# Design review: a minibinder against Vibrio TssJ

The target was the type VI secretion system lipoprotein TssJ from Vibrio.

Target sequence: METKQFFVRCLSTVASSFLIMACSSSNESVFQPSMSVNVKMEATNDINAFEDDIARPLVVRVYQLKETGAFEKADFISLYESDSTVLAGTLVDTKVLAPVLPEEKRSFVLEVQQEAKAIAVFAEFADYEVAVSKGLVALVEEPDETPIIIRISQTKIEITQPVDSSWW

Starting binder sequence: DEKYLMALAKIYFLLFSVKRKIKRNGGNSEDDIEYIKKAAKIITKYLKYVENNEDDKTFEELLKEQKKLFRELQ

In silico complex, binder last:
């Protein structure tokens, strides 16, 4: 009588233990720190000129941000010289791209961290006083389903993530 | 070469920033002088990457422009 009850209890415990182990294995794969987002970047033939109509290589930084306020308020020189200090705790990650050439089309993968709420771009335009050197896009709910688009023309950088969500 | 292109982009940015300060302010304020000295150090650091590339024409042009700008300040 005792042996039969013990045997049934052991079978139930083993079954429960298997389910817990399966969940634990899933939890380890959930600790992946990033999501792969495709980025397409295009530059026109006239980027980053200064007083002479000669296009030049452009340094572009890509920021991942928890919050956007510090980036939106920052002036060009403060980001250029002291971005990690200016962005402080809002900064999740910084990626400095290989310099962008005139007429370049580039595709790459951005590893987006779980904490990121937005992707920002900062272009080191020589004519920064008239340039649009900052761009910002809020990450969509499933950011790996739609490519991020970066467009650079003359002294302007833009970033978008087109989504098919505008229906009423 | 990414290091070459990075050095080139940084050098051009700093040269134009210095040129802008000279044109607008004469480059004589205490803050402008400090900026220009700092820019000169950074340009010199990056010039070694341009010098080591086989594009000697670009290096000569950048070196000439640097000397011209700093001569105008003194």
């Amino acid at each position: 009588m005792e042996t039969k009850q013990f045997f049934v209890r052991c079978l139930s415990t083993v079954a429960s233990s298997f389910l817990i182990m399966a969940c634990s294995s899933s939890n380890e794969s959930v600790f992946q720190p990033s999501m792969s987002v495709n980025v397409k970047m295009e530059a026109t033939n006239d980027i980053n000129a200064f007083e002479d109509d000669i296009a030049r290589p452009l340094v572009v930084r890509v920021y991942q941000l928890k919050e956007t306020g510090a980036f939106e308020k920052a002036d060009f020189i403060s980001l250029y010289e002291s971005d990690s200090t200016v962005l402080a705790g809002t900064l999740v990650d910084t990626k400095v791209l290989a310099p962008v050439l005139p007429e370049e089309k580039r595709s790459f993968v951005l590893e987006v961290q779980q904490e990121a709420k937005a992707i920002a771009v900062f272009a080191e335009f020589a004519d920064y006083e008239v340039a649009v050197s900052k761009g910002l896009v809020a990450l969509v709910e499933e950011p790996d389903e739609t490519p991020i688009i970066i467009r650079i023309s003359q002294t302007k950088i833009e970033i978008t993530q087109p989504v098919d969500s505008s229906w009423w | 070469d990414e290091k070459y292109l990075m050095a080139l982009a940084k050098i051009y940015f700093l040269l134009f920033s210095v040129k802008r300060k000279i044109k607008r302010n004469g480059g004589n304020s205490e803050d402008d002088i400090e900026y220009i000295k700092k820019a000169a150090k950074i340009i010199t650091k990056y010039l070694k990457y341009v010098e080591n590339n086989e594009d000697d024409k670009t290096f000569e042009e950048l070196l000439k422009e640097q000397k011209k700008l700093f001569r105008e300040l003194q």

All structures here were modeled, and every effect on binding is a prediction drawn from them rather than a measurement.

## The first helix and the target's E124–E129 loop

The first mutant, E2L+R20A, scored below its parent (the best design so far, here the starting binder). In the binder's first helix, R20 had rested against target F50 and Y128, hydrogen-bonded to Y128 and the A126 backbone, and formed a salt bridge with E129. Alanine kept none of this, while binder L2 still met target A98, so losing the arginine was the likelier cause.

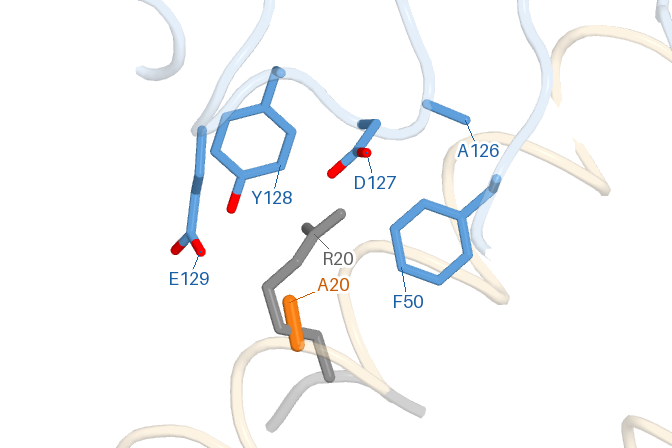
R20A near target F50, A126, D127, Y128 and E129, with the old side chain in gray, the new one in orange and target residues in blue. In every panel, a dashed line is a polar contact in that particular model; the text counts only contacts that most of the models share.

With E2V+R20M, computed binding went down. Binder M20 reached target F50 but could not replace arginine's polar bonds, and V2 only grazed target A98 and P99. A long hydrophobic side chain seemed insufficient at position 20, although either mutation could have contributed.

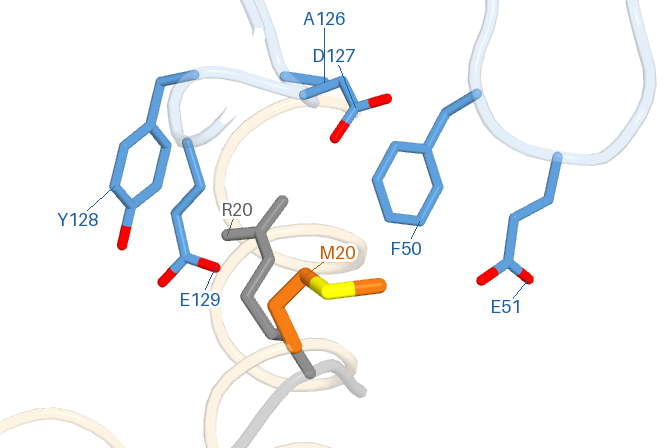
R20M beside target F50, E51 and A126–E129.

F13Y+Y35I was expected to hurt. Binder F13 had sat among target F76, Y80, E124, F125, A126 and Y128. Tyrosine lost the Y128 contact, and binder R20 lost its bonds to target Y128 and E129, suggesting that the added hydroxyl disturbed the pocket. In the second helix, Y35I also removed a faint contact with target E81.

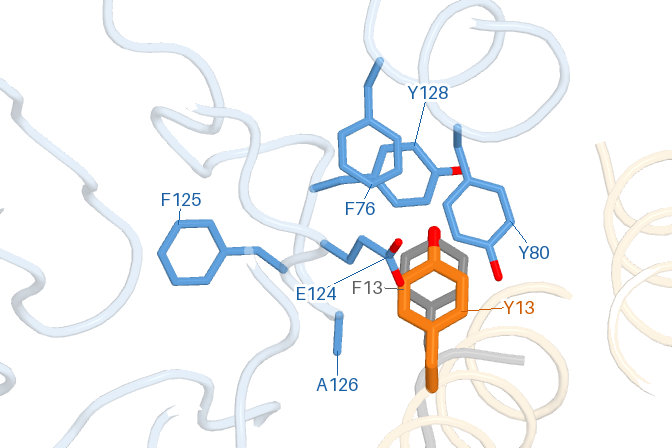
F13Y among target F76, Y80, E124, F125, A126 and Y128.

For A9L+F13R, predicted affinity fell sharply. The binder could not be placed reliably, leaving no new contacts to interpret. Arginine would have brought a charge into a largely aromatic pocket, and leucine may have crowded target P57, where the small binder A9 had fitted.

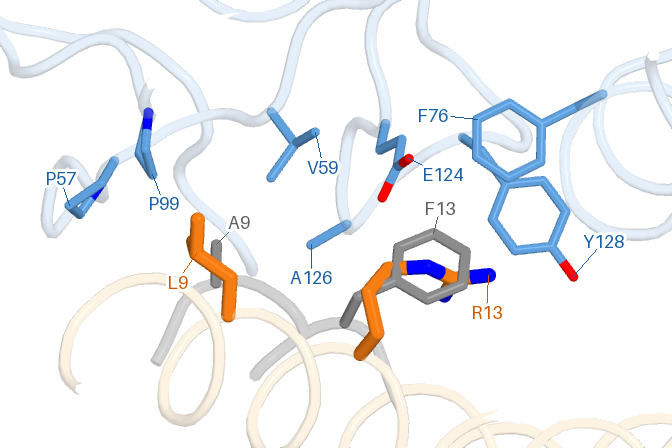
A9L+F13R with target P57, V59, F76, P99, E124, A126 and Y128.

R24K scored about level with the parent and was not kept. Lysine preserved the salt bridge to target E129, so either positive side chain appeared adequate. A new contact between binder L8 and target P57 brought no evident benefit.

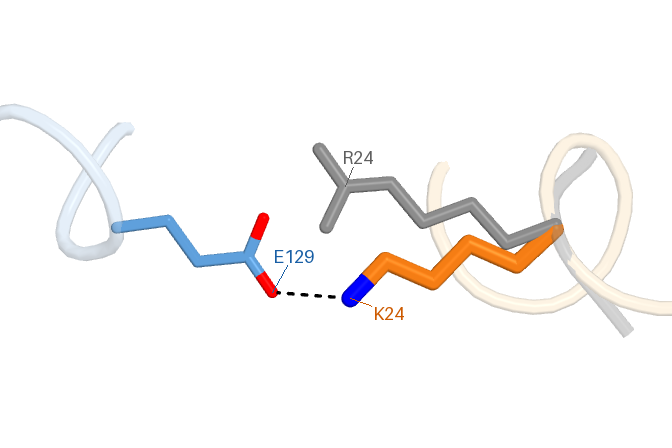
R24K next to target E129.

## The third helix away from the target

Computed binding went up with K57D, and this mutant became the parent. Neither lysine nor aspartate at this third-helix position held a lasting contact with the target, and binder R20 even lost its salt bridge to target E129. The contacts did not explain the gain.

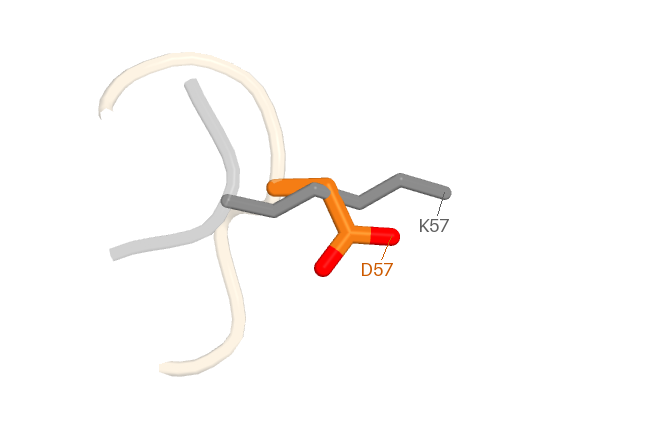
K57D, with no target residue close enough to be drawn.

## The first helix along target F50, R56 and P99

M6Y+F16N scored below the new parent. Binder M6 had lain against target V59 and P99, whereas tyrosine kept only V59. At binder position 16, asparagine retained target F50 and A126 but lost R56. Both mutations thinned the packing, and their effects could not be separated.

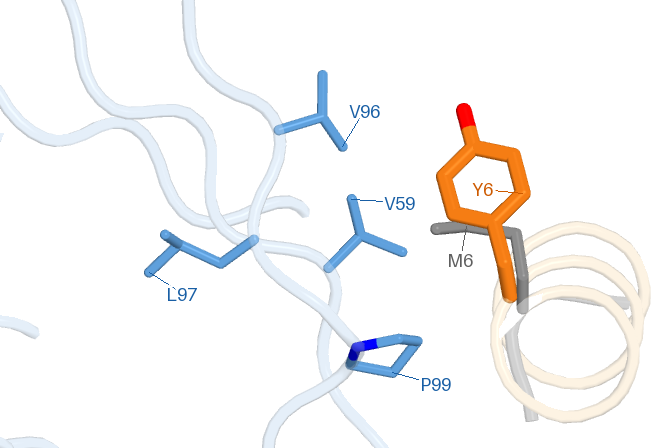
M6Y near target V59, V96, L97 and P99.

F13Q+R20P was expected to hurt badly, and it yielded no trustworthy model of the complex. Glutamine replaced the ring that had filled the target's aromatic pocket. Proline removed the side chain that had hydrogen-bonded to target A126 and Y128, and it may also have distorted the helix.

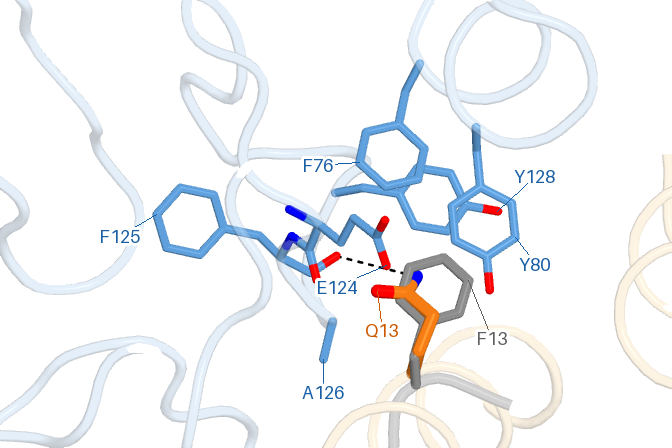
F13Q with target F76, Y80, E124, F125, A126 and Y128.

Predicted affinity fell steeply for L5G+F16I. Binder L5 had covered target P99 and L101, but glycine only brushed P99. Binder I16 still met target F50, R56 and A126, and Y12 gained a contact with target P57. Lost packing at position 5 was a plausible cause, as was a less stable helix, since glycine and β-branched isoleucine are both less suited to helices than leucine.

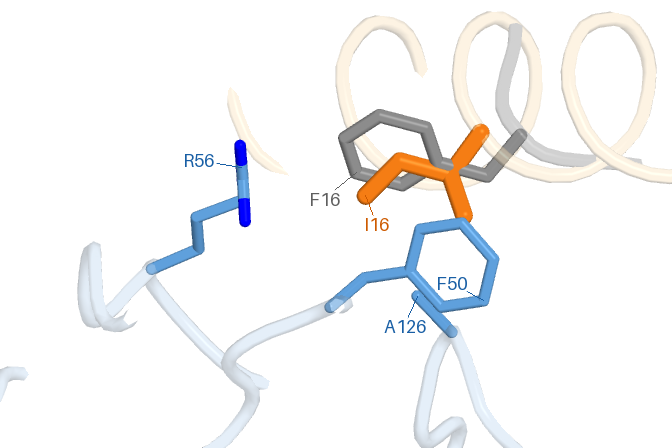
F16I against target F50, R56 and A126.

Y12E+R24K scored above the parent, and both mutations were carried forward. Binder Y12 had simply leaned on target R56; glutamate kept that contact and added a salt bridge. Binder F70 also gained packing against target I77 and Y80, and binder K10 no longer sat near the like-charged target R61. Because R24K kept its bridge to target E129 and had been neutral earlier, Y12E probably supplied the gain.

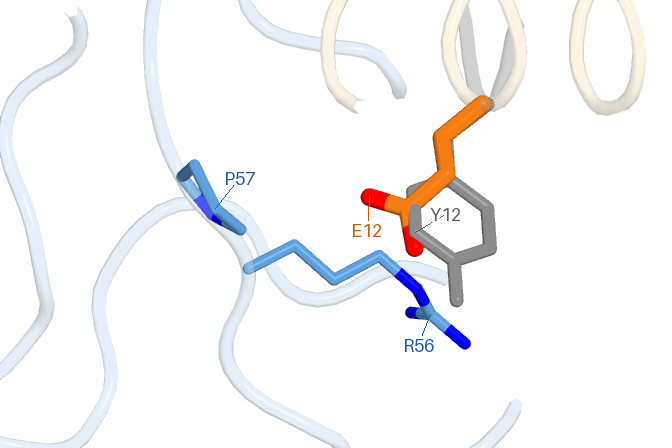
Y12E beside target R56 and P57.

With E12W+Q66F, computed binding went down. Tryptophan still lay against target R56 but gave up the salt bridge, while binder F66 turned a glancing contact with target Y80 into fuller packing. The result fitted a preference for negative charge over aromatic bulk opposite R56, though Q66F was never tested alone.

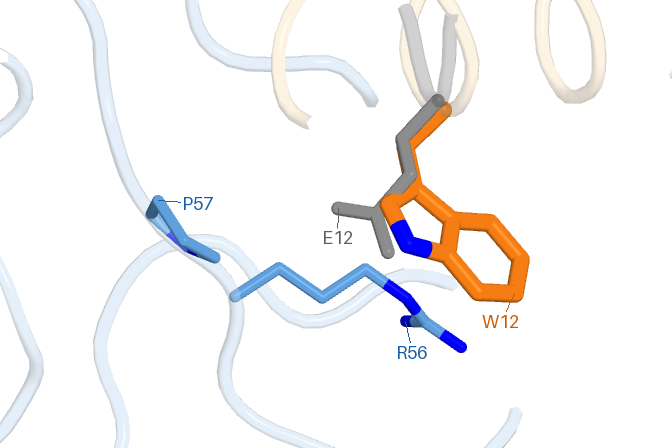
E12W beside target R56 and P57.

## The third helix and the binder's connecting loop

L62I left predicted affinity essentially unchanged, and the parent stayed. Neither side chain engaged the target from this third-helix site. Binder K67 gained packing and a hydrogen bond to the backbone of target Y80, without apparent benefit.

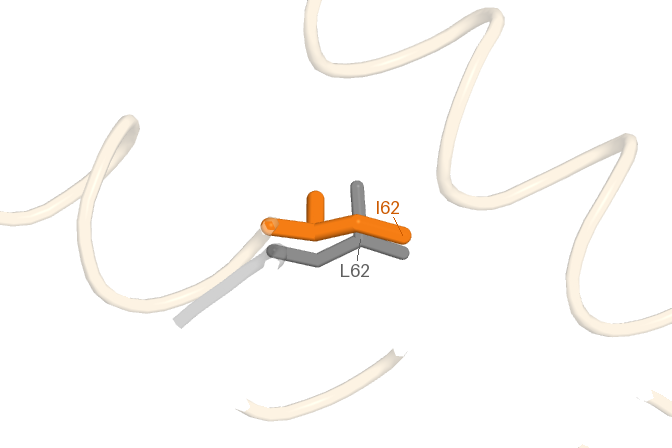
L62I, with no target residue near enough to be shown.

A9S+F70N scored far below the parent. From the third helix, binder F70 had spanned target I77, Y80, E81 and Y128; asparagine offered only a hydrogen bond to E81. Binder F13 and R71 also lost packing against target E124 and E81, respectively, although binder K67 gained a hydrogen bond to the E81 backbone. Binder position 9 made only light contacts before and after, so the missing ring was the likelier explanation.

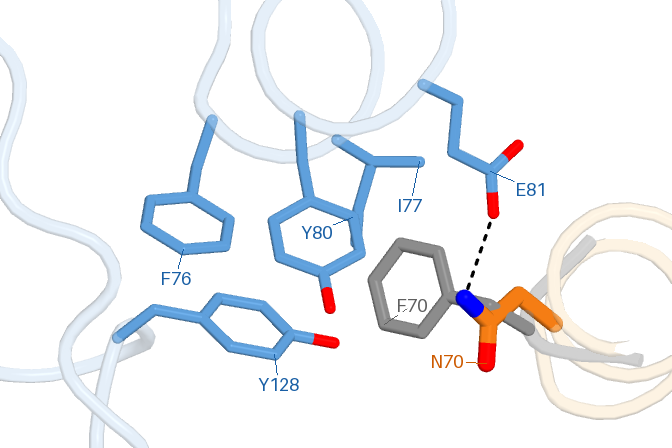
F70N near target F76, I77, Y80, E81 and Y128.

N28L was expected to hurt. This binder loop position made no lasting target contact in either form, yet the mutant lost the salt bridge from binder K24 to target E129 and the hydrogen bond from binder Q74 to target Y128. Asparagine can adopt turn conformations that leucine tolerates poorly, so the effect may have come through the loop's shape.

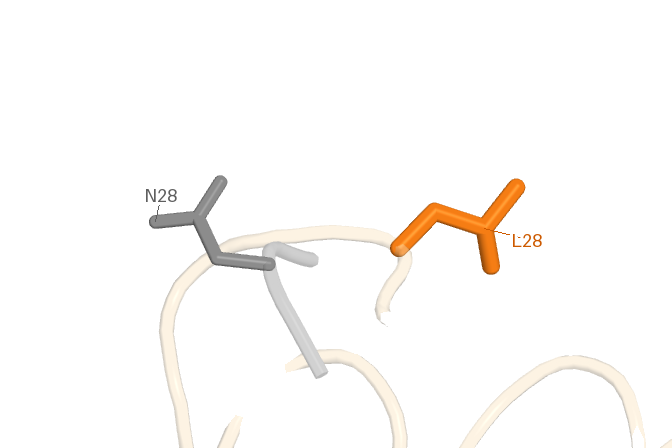
N28L, with the old binder laid onto the new pose and no target residue close enough to be drawn.

## The middle of the first helix

For F16I+R20P, computed binding went down a long way. Binder I16 kept phenylalanine's partners, but proline lost all of R20's contacts with target A126, Y128 and E129, and binder K24 lost its salt bridge too. Proline, which cannot donate a helical backbone hydrogen bond, was the stronger suspect, though isoleucine may have added to the cost.

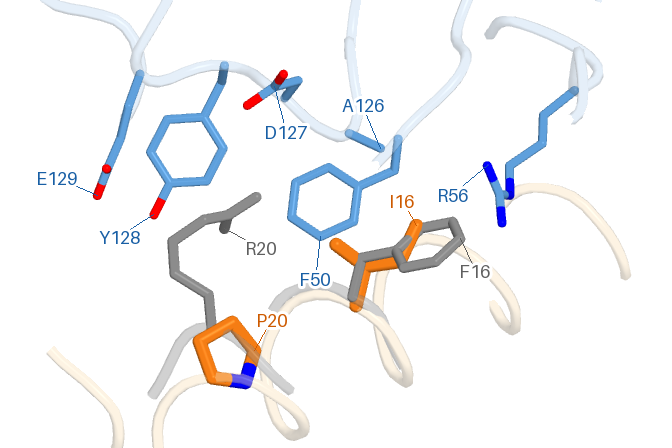
F16I+R20P with target F50, R56 and A126–E129.

Predicted affinity rose with F16L+L62I, which became the parent. Binder L16 met the same target residues as phenylalanine: F50, R56 and A126. Elsewhere, binder A9 settled against target P99, while binder Q66 hydrogen-bonded to target Y80 and binder K67 packed against it. L62I alone had been neutral and still made no steady contact, which pointed to F16L. Perhaps leucine, hydrophobic but smaller and helix-favoring, let the binder seat better.

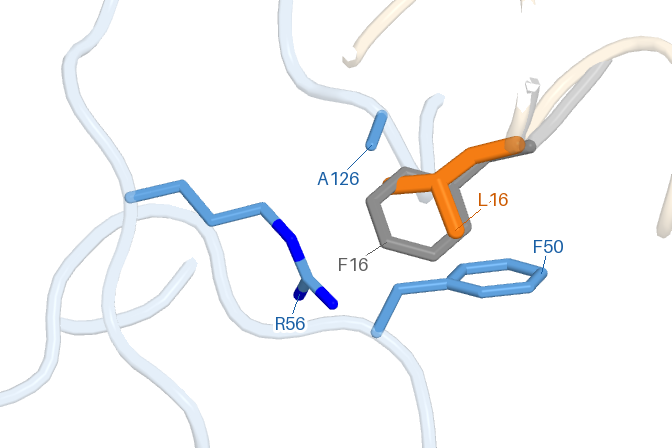
F16L against target F50, R56 and A126.

F13M scored far below that parent. Methionine still reached target F76, Y80, A126 and Y128 but lost E124 and F125. Binder A9 also lost its packing with target P99, as did binder F70 with target F76. This single mutation suggested that the pocket needed phenylalanine's flat ring as well as its hydrophobicity.

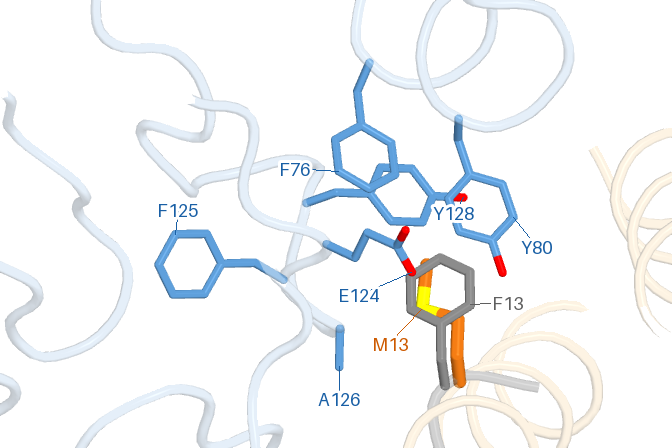
F13M among target F76, Y80, E124, F125, A126 and Y128.

## The whole interface

The best design carried Y12E+F16L+R24K+K57D+L62I. It scored far above the starting binder, and its interface was modeled with confidence.

Final binder sequence: DEKYLMALAKIEFLLLSVKRKIKKNGGNSEDDIEYIKKAAKIITKYLKYVENNEDDDTFEEILKEQKKLFRELQ

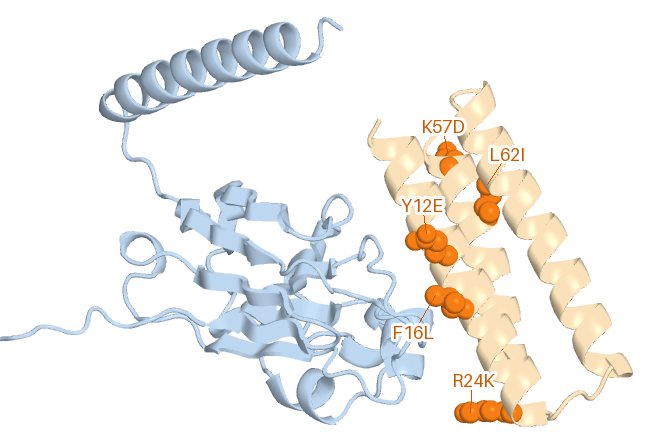
The final complex, with the target in pale blue, the binder in pale orange and the side chains that differ from the start as orange spheres.

The predictions favored a hydrophobic center built on binder F13 and F70, both against the target patch around F76, Y80 and Y128. The evidence was firmest for F13, since F70 was changed only alongside another mutation. Leucine was the preferred residue at binder position 16, facing target F50, R56 and A126. Binder L5, M6 and a small A9 extended the packing around target P99.

At the rim, the predictions favored arginine at binder position 20, hydrogen-bonded to the target's A126 backbone, and accepted either lysine or arginine at position 24, opposite target E129. Glutamate was favored at binder position 12, beside target R56, although the final model showed packing there without the salt bridge. Aspartate at binder position 57 was expected to help for reasons the contacts did not reveal.

The changes to avoid, judged mostly from paired mutations, were replacing F13, putting small or polar residues at binder positions 5, 16 or 70, exchanging R20 for a nonpolar residue, and placing proline or glycine in the contacting stretch of the first helix. The predictions also favored keeping the binder's loop asparagine, N28, over leucine, even though it lay off the interface.